The target is the MMS19 nucleotide excision repair protein from a fungus of the family Cunninghamellaceae, possibly a single domain of it: MATTEAPEVIADNVQSLIPALLKLLEPEEKNAMNVRIATLKCLAQFPSSVSRDVLLPYAVYVTKQLGRTLDDKKRLVRKEAVDCRGKWFTITA
The binder is a nanobody, and this is the starting design: QVQLQESGGGLVQAGGSLRLSCAASGSTSSFFIMGWYRQAPGKQREFVAISIVFFAYEAGSVKGRFTISRDNAKNTVYLQMNSLEPEDTAVYYCNVDVGLGDYWGQGTQVTVSA

Here is the predicted structure of the unmutated complex.
């Protein structure tokens, strides 16, 4: 898995990125386990990469939607969702 | 809307390589979620690889053989397919997901002969 840091890209595009990433977590055929894991890893970087003020309008929505992923059929996805959701909780704390 | 131009498919012998490309253009200038899926005759479409801003992931069945990469300046995603097997024969589709919806390419045929 390759990782690149793109804090400016995230900040400039949160309005479109967040809904698109959350859609990839839905239980659809095209959203394979690896897609859901990659999506969660991406979302988990937002709180440390982007200012709180940019993320705050989305924090409740994101943490609510991530609650659904805690019931994912795959153990590895559930583990990633717990980690990701915990990082997003720091935005509203 | 979004327009996708796929290329790079074709006929290749087992063990060979192909590189697929998908260039995205249209009403949005930024394409952060781009991927590849494939569908063999009579089978359901299956995930192959996805590039999400920071991350690239390949399906377990192609891990180590296929690699997704992207060129952000060109809004283009690539699928490098090595060590091809006849079981990789399928139509490969580019998928681009933007917040309001997702878009699919027309598909490109990859045929791997024994």
């Amino acid at each position: 898995m390759a990782t690149t840091e793109a804090p400016e890209v995230i900040a400039d595009n949160v309005q479109s990125l967040i809904p698109a990433l959350l859609k990839l977590l839905e239980p659809e055929e095209k959203n394979a386990m690896n897609v859901r894991i990659a999506t969660l890893k991406c979302l988990a970087q937002f709180p440390s990469s982007v200012s709180r003020d940019v993320l705050l309008p989305y924090a409740v929505y994101v943490t609510k939607q991530l609650g659904r992923t805690l019931d994912d059929k795959k153990r590895l996805v559930r583990k990633e969702a717990v980690d990701c959701r915990g990082k997003w909780f720091t935005i509203t704390a | 809307q979004v327009q996708l131009q796929e290329s790079g498919g074709g006929l290749v012998q087992a063990g060979g390589s192909l590189r697929l490309s998908c260039a995205a253009s249209g009403s949005t200038s930024s394409f952060f979620i781009m991927g590849w899926y494939r569908q063999a005759p009579g089978k359901q479409r299956e995930f192959v690889a996805i590039s999400i801003v920071f991350f690239a992931y390949e399906a377990g069945s192609v891990k180590g053989r296929f690699t997704i990469s992207r060129d952000n300046a060109k809004n283009t995603v690539y699928l490098q397919m090595n060590s091809l097997e006849p079981e990789d024969t399928a139509v490969y589709y580019c998928n681009v997901d933007v917040g309001l919806g997702d878009y699919w390419g027309q598909g490109t045929q990859v045929t791997v002969s024994a």

Residues are numbered sequentially along each chain shown, not by an antibody scheme. Every structure and binding outcome here is a computer prediction made from modelled complexes; nothing is measured.

The site is a helical surface with a greasy middle and charged edges. On the target, V9, I10, N13, L17, A20, L21 and L24 form one stretch, and V35, A38 and C42 another. Around them lie acidic E5 and E29 and basic K23, K30 and K41. In the starting design, the binder's F32 and I33 (CDR1) cover the first stretch, while I50, I52, F54 and F55 (CDR2) lean mostly on the second. D97 and D102 (CDR3) face the lysines. Each mutant below is built on the current lead, which changes only when a mutant is predicted to bind better.

Q: So if I introduce D102F, in CDR3, does predicted binding go down?

A: Yes, it drops. D102 forms a salt bridge with the target's K23 and rests against K30. F102 only grazes L24 and E29, and nearby D97 loses its own salt bridge with K23. A likely reason is charge: phenylalanine has none to offer a lysine.

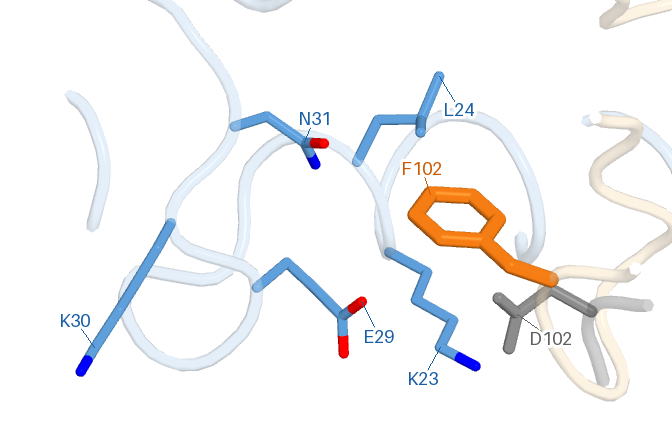
D102F in close-up, with the old side chain gray, the new one orange, and target residues K23, L24, E29, K30 and N31 blue. Each close-up shows one of several predicted models, with close polar atoms joined by dashes; the text counts only contacts that most of the models share.

Q: I was wondering whether you might tell me if the paired F54G and F55S change, in CDR2, makes this a weaker binder by prediction.

A: Yes, a weaker binder is predicted. F54 covers E5, A6, I10, C42 and Q45, and F55 covers M1, K41, C42 and Q45. Afterwards G54 has no steady contact and S55 keeps only M1. N72 gains an H-bond to E5, which evidently doesn't compensate. The pair probably gives up too much greasy surface, though we can't say which mutation costs more.

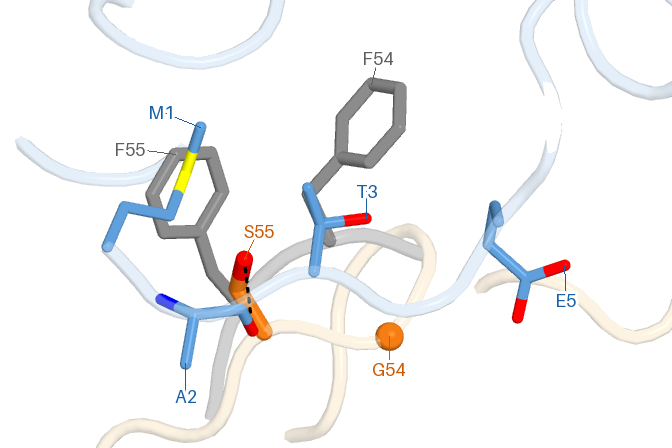
F54G and F55S near target residues M1, A2, T3 and E5, with the old binder laid onto the new pose.

Q: Which better describes the S30R variant, changed in CDR1: a stronger predicted binder than the current lead, or a weaker one?

A: A stronger one, so R30 carries forward. Yet the residue itself explains little: S30 brushes N13, and R30 brushes V9 and N13. The clearer changes are in its neighbours, where F32 now reaches E5, V53 reaches I10, and F54 trades A6 for F46. The contacts don't settle where the gain comes from.

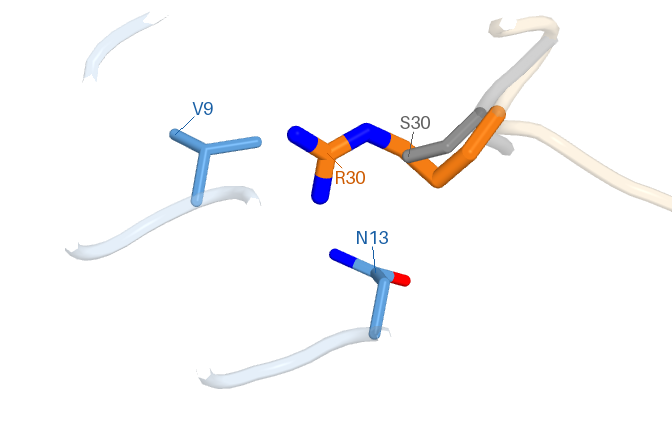
S30R in close-up beside target residues V9 and N13.

Q: With respect to the target, would you kindly let me know whether I33Y, in CDR1, is predicted to be an improvement on the current lead?

A: No, a large step backward. I33 nestles against A20, L21 and L24. Y33 can't be placed with confidence, so its contacts can't be read. Size is a reasonable suspect: tyrosine is much bulkier than isoleucine and may not fit the same space.

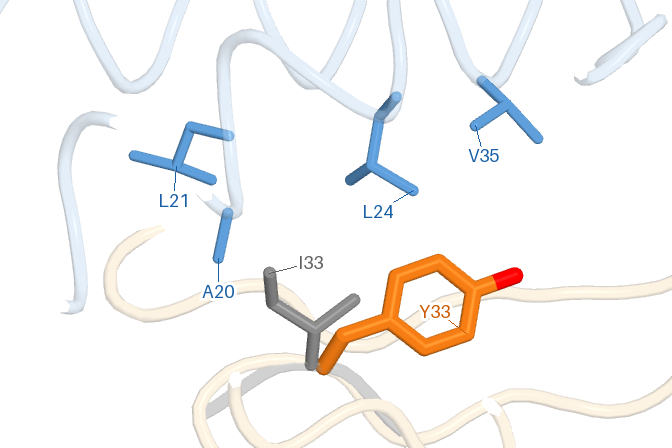
I33Y in close-up, with target residues A20, L21, L24 and V35.

Q: Could you be kind and say whether, after F55V in CDR2 and D97R in CDR3, the binder is predicted to attach to the target better than before?

A: Yes, it attaches better, and both mutations join the current lead. V55 keeps K41 and C42, swapping Q45 for A38. At 97 the charge flips: D97 pairs with K23 and K30, whereas R97 pairs with E29 and rests on L24. L100 also gains P19 and K23, while Y37 lets go of K30. Opposite charges at R97 and E29 may help, but this mutant alone can't divide the credit.

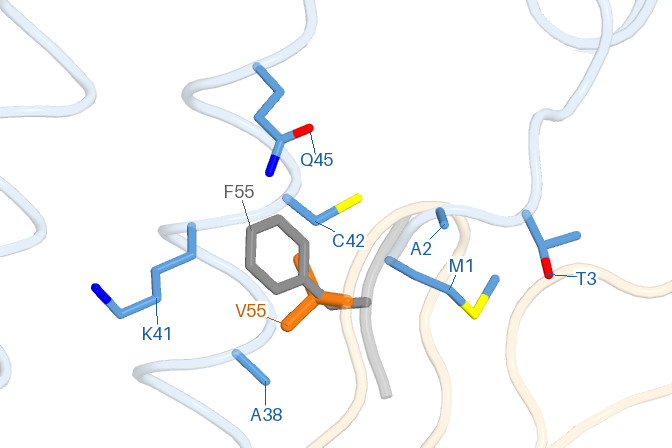
F55V in close-up, with target residues M1, A2, T3, A38, K41, C42 and Q45.

Q: Quick question: do V53G and F54G, side by side in CDR2, make the binder bind the target better by prediction?

A: No, predicted binding stays about the same. V53 gives up I10, L17 and C42, and F54 gives up a broad patch from I10 to S49, leaving G54 merely near T4 and E5. In return, the backbone of G53 makes H-bonds to T3 and T4, and R70 forms a salt bridge with E5. Those new polar contacts may offset the lost greasy ones.

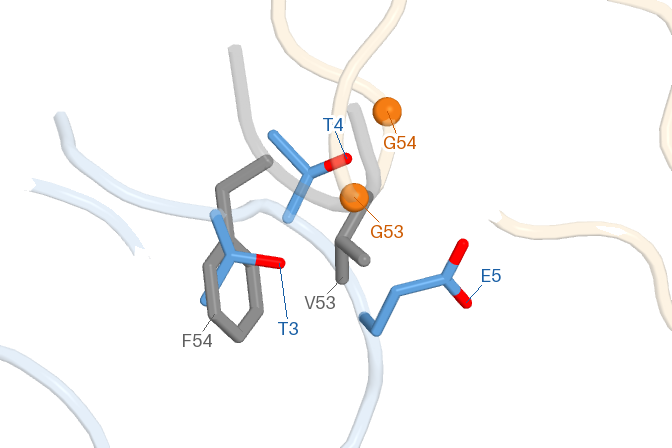
V53G and F54G near target residues T3, T4 and E5, with the old binder laid onto the new pose.

Q: So if I introduce V55F, putting the starting residue back in CDR2, does predicted binding go down?

A: No, it holds steady. F55 keeps K41 and C42 but loses A38. Nearby, I52 drops T39 and Y57 drops K41, while G99 gains a backbone-to-backbone H-bond with S16. Either side chain seems greasy enough here. That makes F55V an unlikely source of the earlier gain and points toward D97R, unless the two work together.

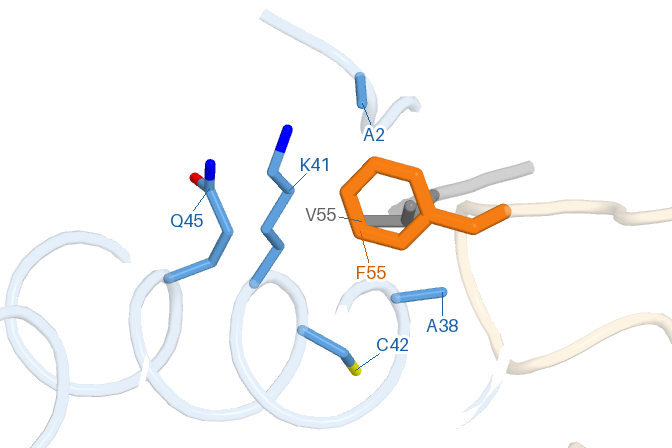
V55F in close-up, with target residues A2, A38, K41, C42 and Q45.

Q: I was wondering whether you might tell me if F54T in CDR2 with R97Y in CDR3 makes this a weaker binder by prediction.

A: Yes, weaker. T54 exchanges the wide contacts of F54 for an H-bond to Q45. Y97 stays on L24 and gains an H-bond to N31, but the salt bridge with E29 is gone. Around them, R30 loses V9, F32 loses E5 and I33 loses A20. Losing the positive charge opposite E29 may matter, though the two mutations aren't separated.

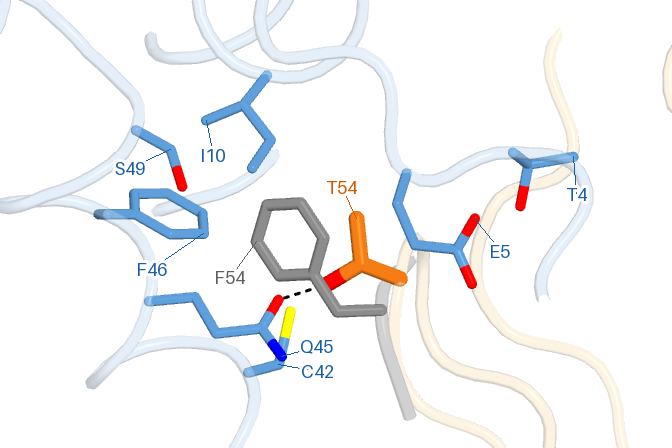
F54T in close-up, with target residues T4, E5, I10, C42, Q45, F46 and S49.

Q: Which better describes the Y57F variant, changed in CDR2: a stronger predicted binder than the current lead, or a weaker one?

A: Neither; it is predicted to bind equivalently. Y57 rests against N34, I37, A38 and K41, and F57 rests against the same four. The only difference is the hydroxyl group, which appears to do little here.

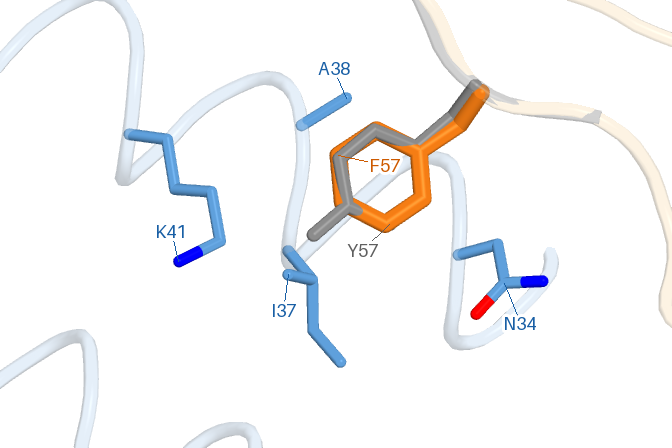
Y57F in close-up, with target residues N34, I37, A38 and K41.

Q: With respect to the target, would you kindly let me know whether G99N, in CDR3, is predicted to be an improvement on the current lead?

A: No, roughly equal. Both G99 and N99 make only light contact with S16 and A20. Elsewhere F47 gains N34, L100 loses P19, and R97 loses its salt bridge with E29. So that salt bridge can vanish from the model without a predicted penalty, a caution against crediting it too firmly.

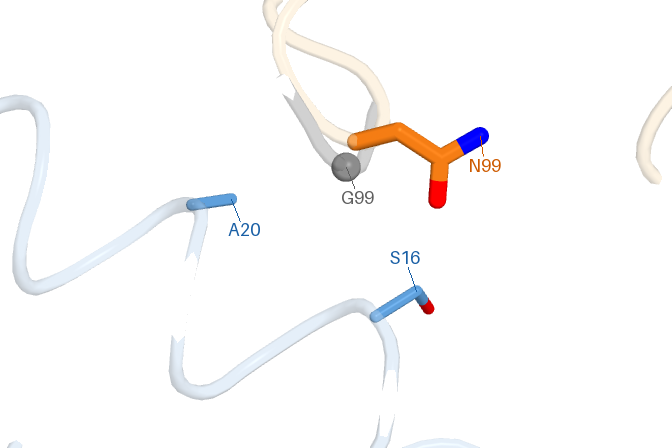
G99N in close-up, with target residues S16 and A20.

Q: Could you be kind and say whether, after I33L in CDR1 and F54L in CDR2, the binder is predicted to attach to the target better than before?

A: No, it attaches far less well. L33 keeps A20, L21 and L24 but loses L17. L54 slips away from the broad patch under F54 and only skims M1, A2, A6 and Q45. F32 also loses E5, and V55 loses C42. Leucine is as greasy as isoleucine, so shape may matter at 33, but the pair leaves the blame unassigned.

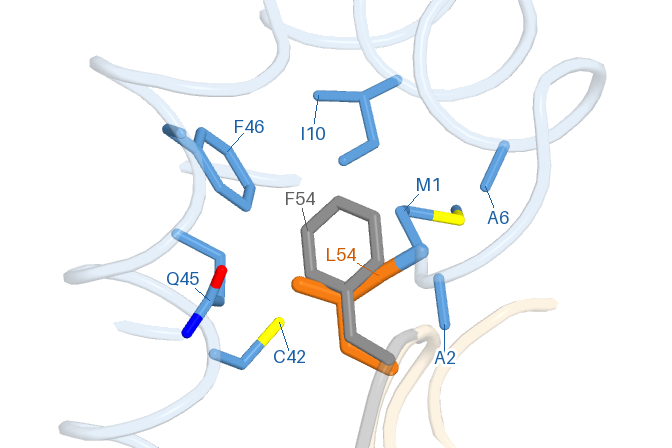
F54L in close-up, with target residues M1, A2, A6, I10, C42, Q45 and F46.

Q: Quick question: does Y57T, in CDR2, make the binder bind the target better by prediction?

A: Yes, predicted binding goes up, and T57 enters the current lead. Oddly, the contacts shrink: Y57 touches N34, I37, A38 and K41, while T57 keeps only N34 and A38. Nothing in the contacts explains the gain.

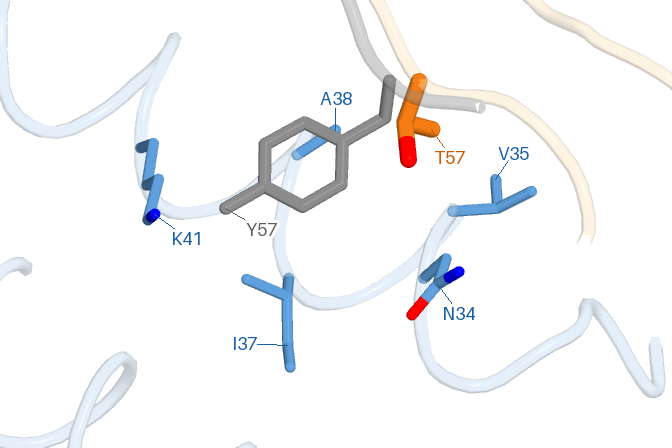
Y57T in close-up, with target residues N34, V35, I37, A38 and K41.

Q: So if I introduce F32I, in CDR1, does predicted binding go down?

A: Yes, it drops. F32 sits over E5, V9, N13 and L17; I32 holds the last three but no longer reaches E5. The model also brings D102 close to E29, two negative charges together. Isoleucine is smaller and not aromatic, so it probably covers this stretch less fully.

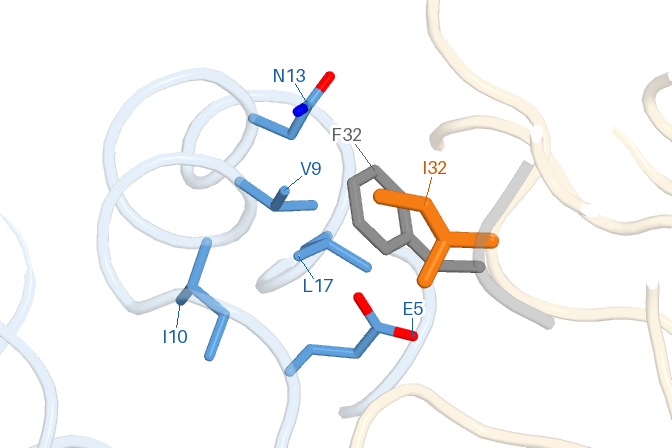
F32I in close-up, with target residues E5, V9, I10, N13 and L17.

Q: I was wondering whether you might tell me if R30S, restoring the starting residue in CDR1, makes this a weaker binder by prediction.

A: Not weaker, just equivalent. R30 now has a salt bridge with E5, and S30 loses it, merely skimming V9 and N13. Meanwhile F54 gains S49 and N72 gains contact with E5, which may compensate. Arginine helped in the earlier lead, so its value seems to depend on what surrounds it.

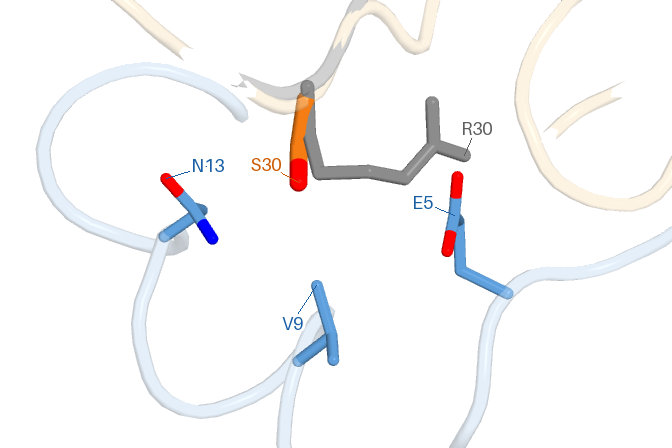
R30S in close-up, with target residues E5, V9 and N13.

Q: Which better describes the variant with F54N in CDR2 and G99N in CDR3: a stronger predicted binder than the current lead, or a weaker one?

A: Neither; the prediction is equivalent. F54 covers T3, I10, C42, Q45 and F46, while N54 has an H-bond to Q45 instead. N99 settles against S16, and F32 loses E5. Perhaps the polar contact at Q45 makes up for some of the lost greasy surface.

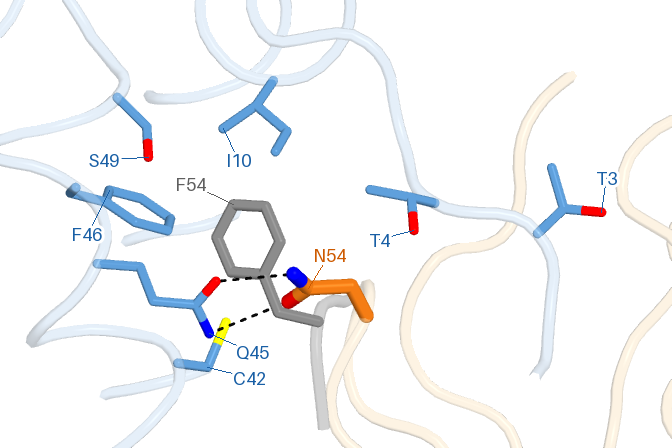
F54N in close-up, with target residues T3, T4, I10, C42, Q45, F46 and S49.

Q: With respect to the target, would you kindly let me know whether I52K with F54I, both in CDR2, is predicted to be an improvement on the current lead?

A: No, a large step backward. I52 sits against A38, T39 and C42, and F54 covers its usual patch. Neither K52 nor I54 can be placed reliably, so the new contacts are unknown. A charged lysine is a poor match for the greasy surface at A38 and C42, a plausible cause, though F54I comes along with it.

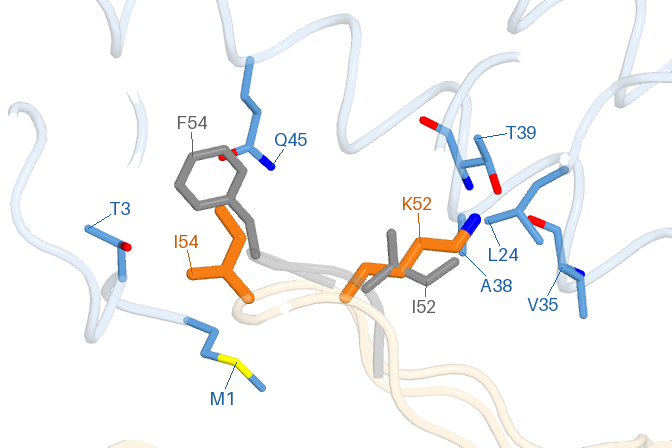
I52K and F54I near target residues M1, T3, L24, V35, A38, T39 and Q45, with the variant laid onto the earlier design's pose.

Q: Could you be kind and say whether, after F54S in CDR2, the binder is predicted to attach to the target better than before?

A: No, about as before. F54 touches T3, I10, C42, Q45 and F46; S54 hardly meets Q45, though V53 picks up E5. This mutation stands alone, so it suggests that the many contacts of F54 add little to predicted binding in this lead.

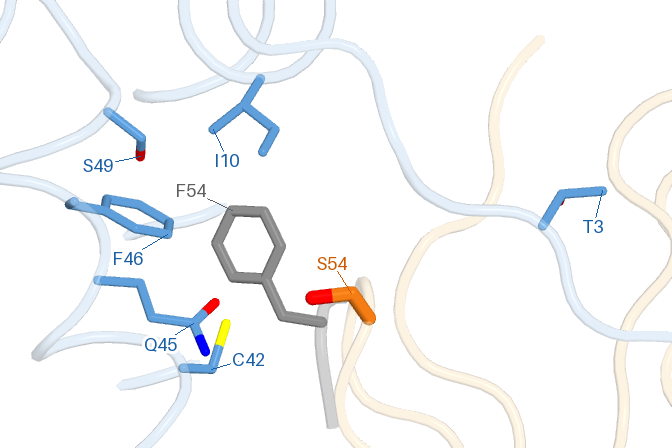
F54S in close-up, with target residues T3, I10, C42, Q45, F46 and S49.

Q: Quick question: does T57R, in CDR2, make the binder bind the target better by prediction?

A: No, predicted binding stays about the same. T57 rests on N34 and A38. R57 keeps both, adds I37 and gains an H-bond to N34, but its positive charge lies close to K41, and the backbone of E58 loses its H-bond to N34. The gains and losses may cancel.

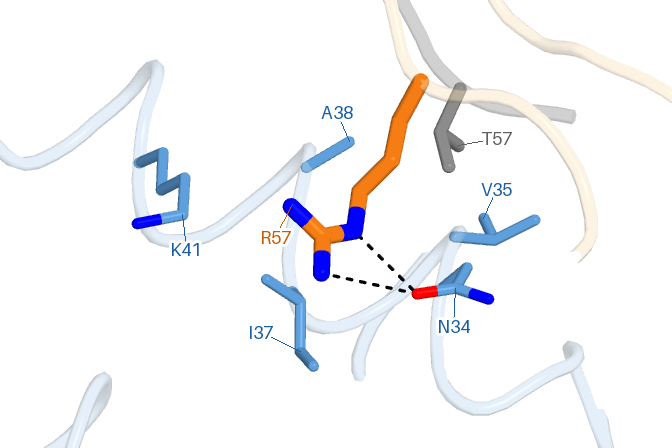
T57R in close-up, with target residues N34, V35, I37, A38 and K41.

The current lead is therefore the overall best, carrying S30R, F55V, Y57T and D97R, and it is predicted to bind far better than the starting design: QVQLQESGGGLVQAGGSLRLSCAASGSTSRFFIMGWYRQAPGKQREFVAISIVFVATEAGSVKGRFTISRDNAKNTVYLQMNSLEPEDTAVYYCNVRVGLGDYWGQGTQVTVSA

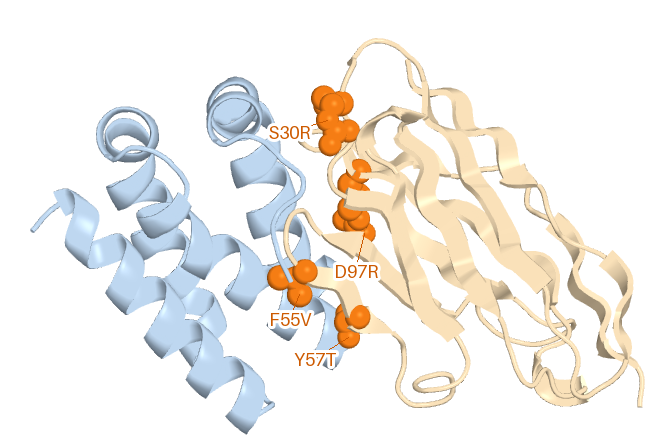
The whole final complex, target pale blue and binder pale orange, with the side chains that differ from the start as orange spheres.

So what does this target want from a binder? The predictions favor a greasy core held by CDR1 and CDR2. Position 32 wants an aromatic side chain over V9, N13 and L17, since isoleucine there is predicted to be worse. Position 33 wants isoleucine against L17, A20, L21 and L24: avoid tyrosine, and be wary of leucine, tested only alongside F54L. Position 52 looks best greasy, against A38 and C42; lysine there came with a large predicted loss, but never alone.

Position 54 is more forgiving. Serine alone is neutral, and glycine and asparagine are tolerated in some pairs, so its wide contacts mislead. At 55, valine and phenylalanine are equivalent, while serine appeared only in a losing pair. At 57, threonine is favored over tyrosine, and arginine matches threonine.

At the edges, match charge with care. Arginine at 97, facing E29, is the likeliest source of one gain, though never isolated. Arginine at 30, near E5, helps in one lead and is neutral in another. Replacing D102 with phenylalanine costs predicted binding in the starting design, where it faces K23. Above all, count contacts cautiously: T57 makes fewer than Y57, yet is predicted to be better.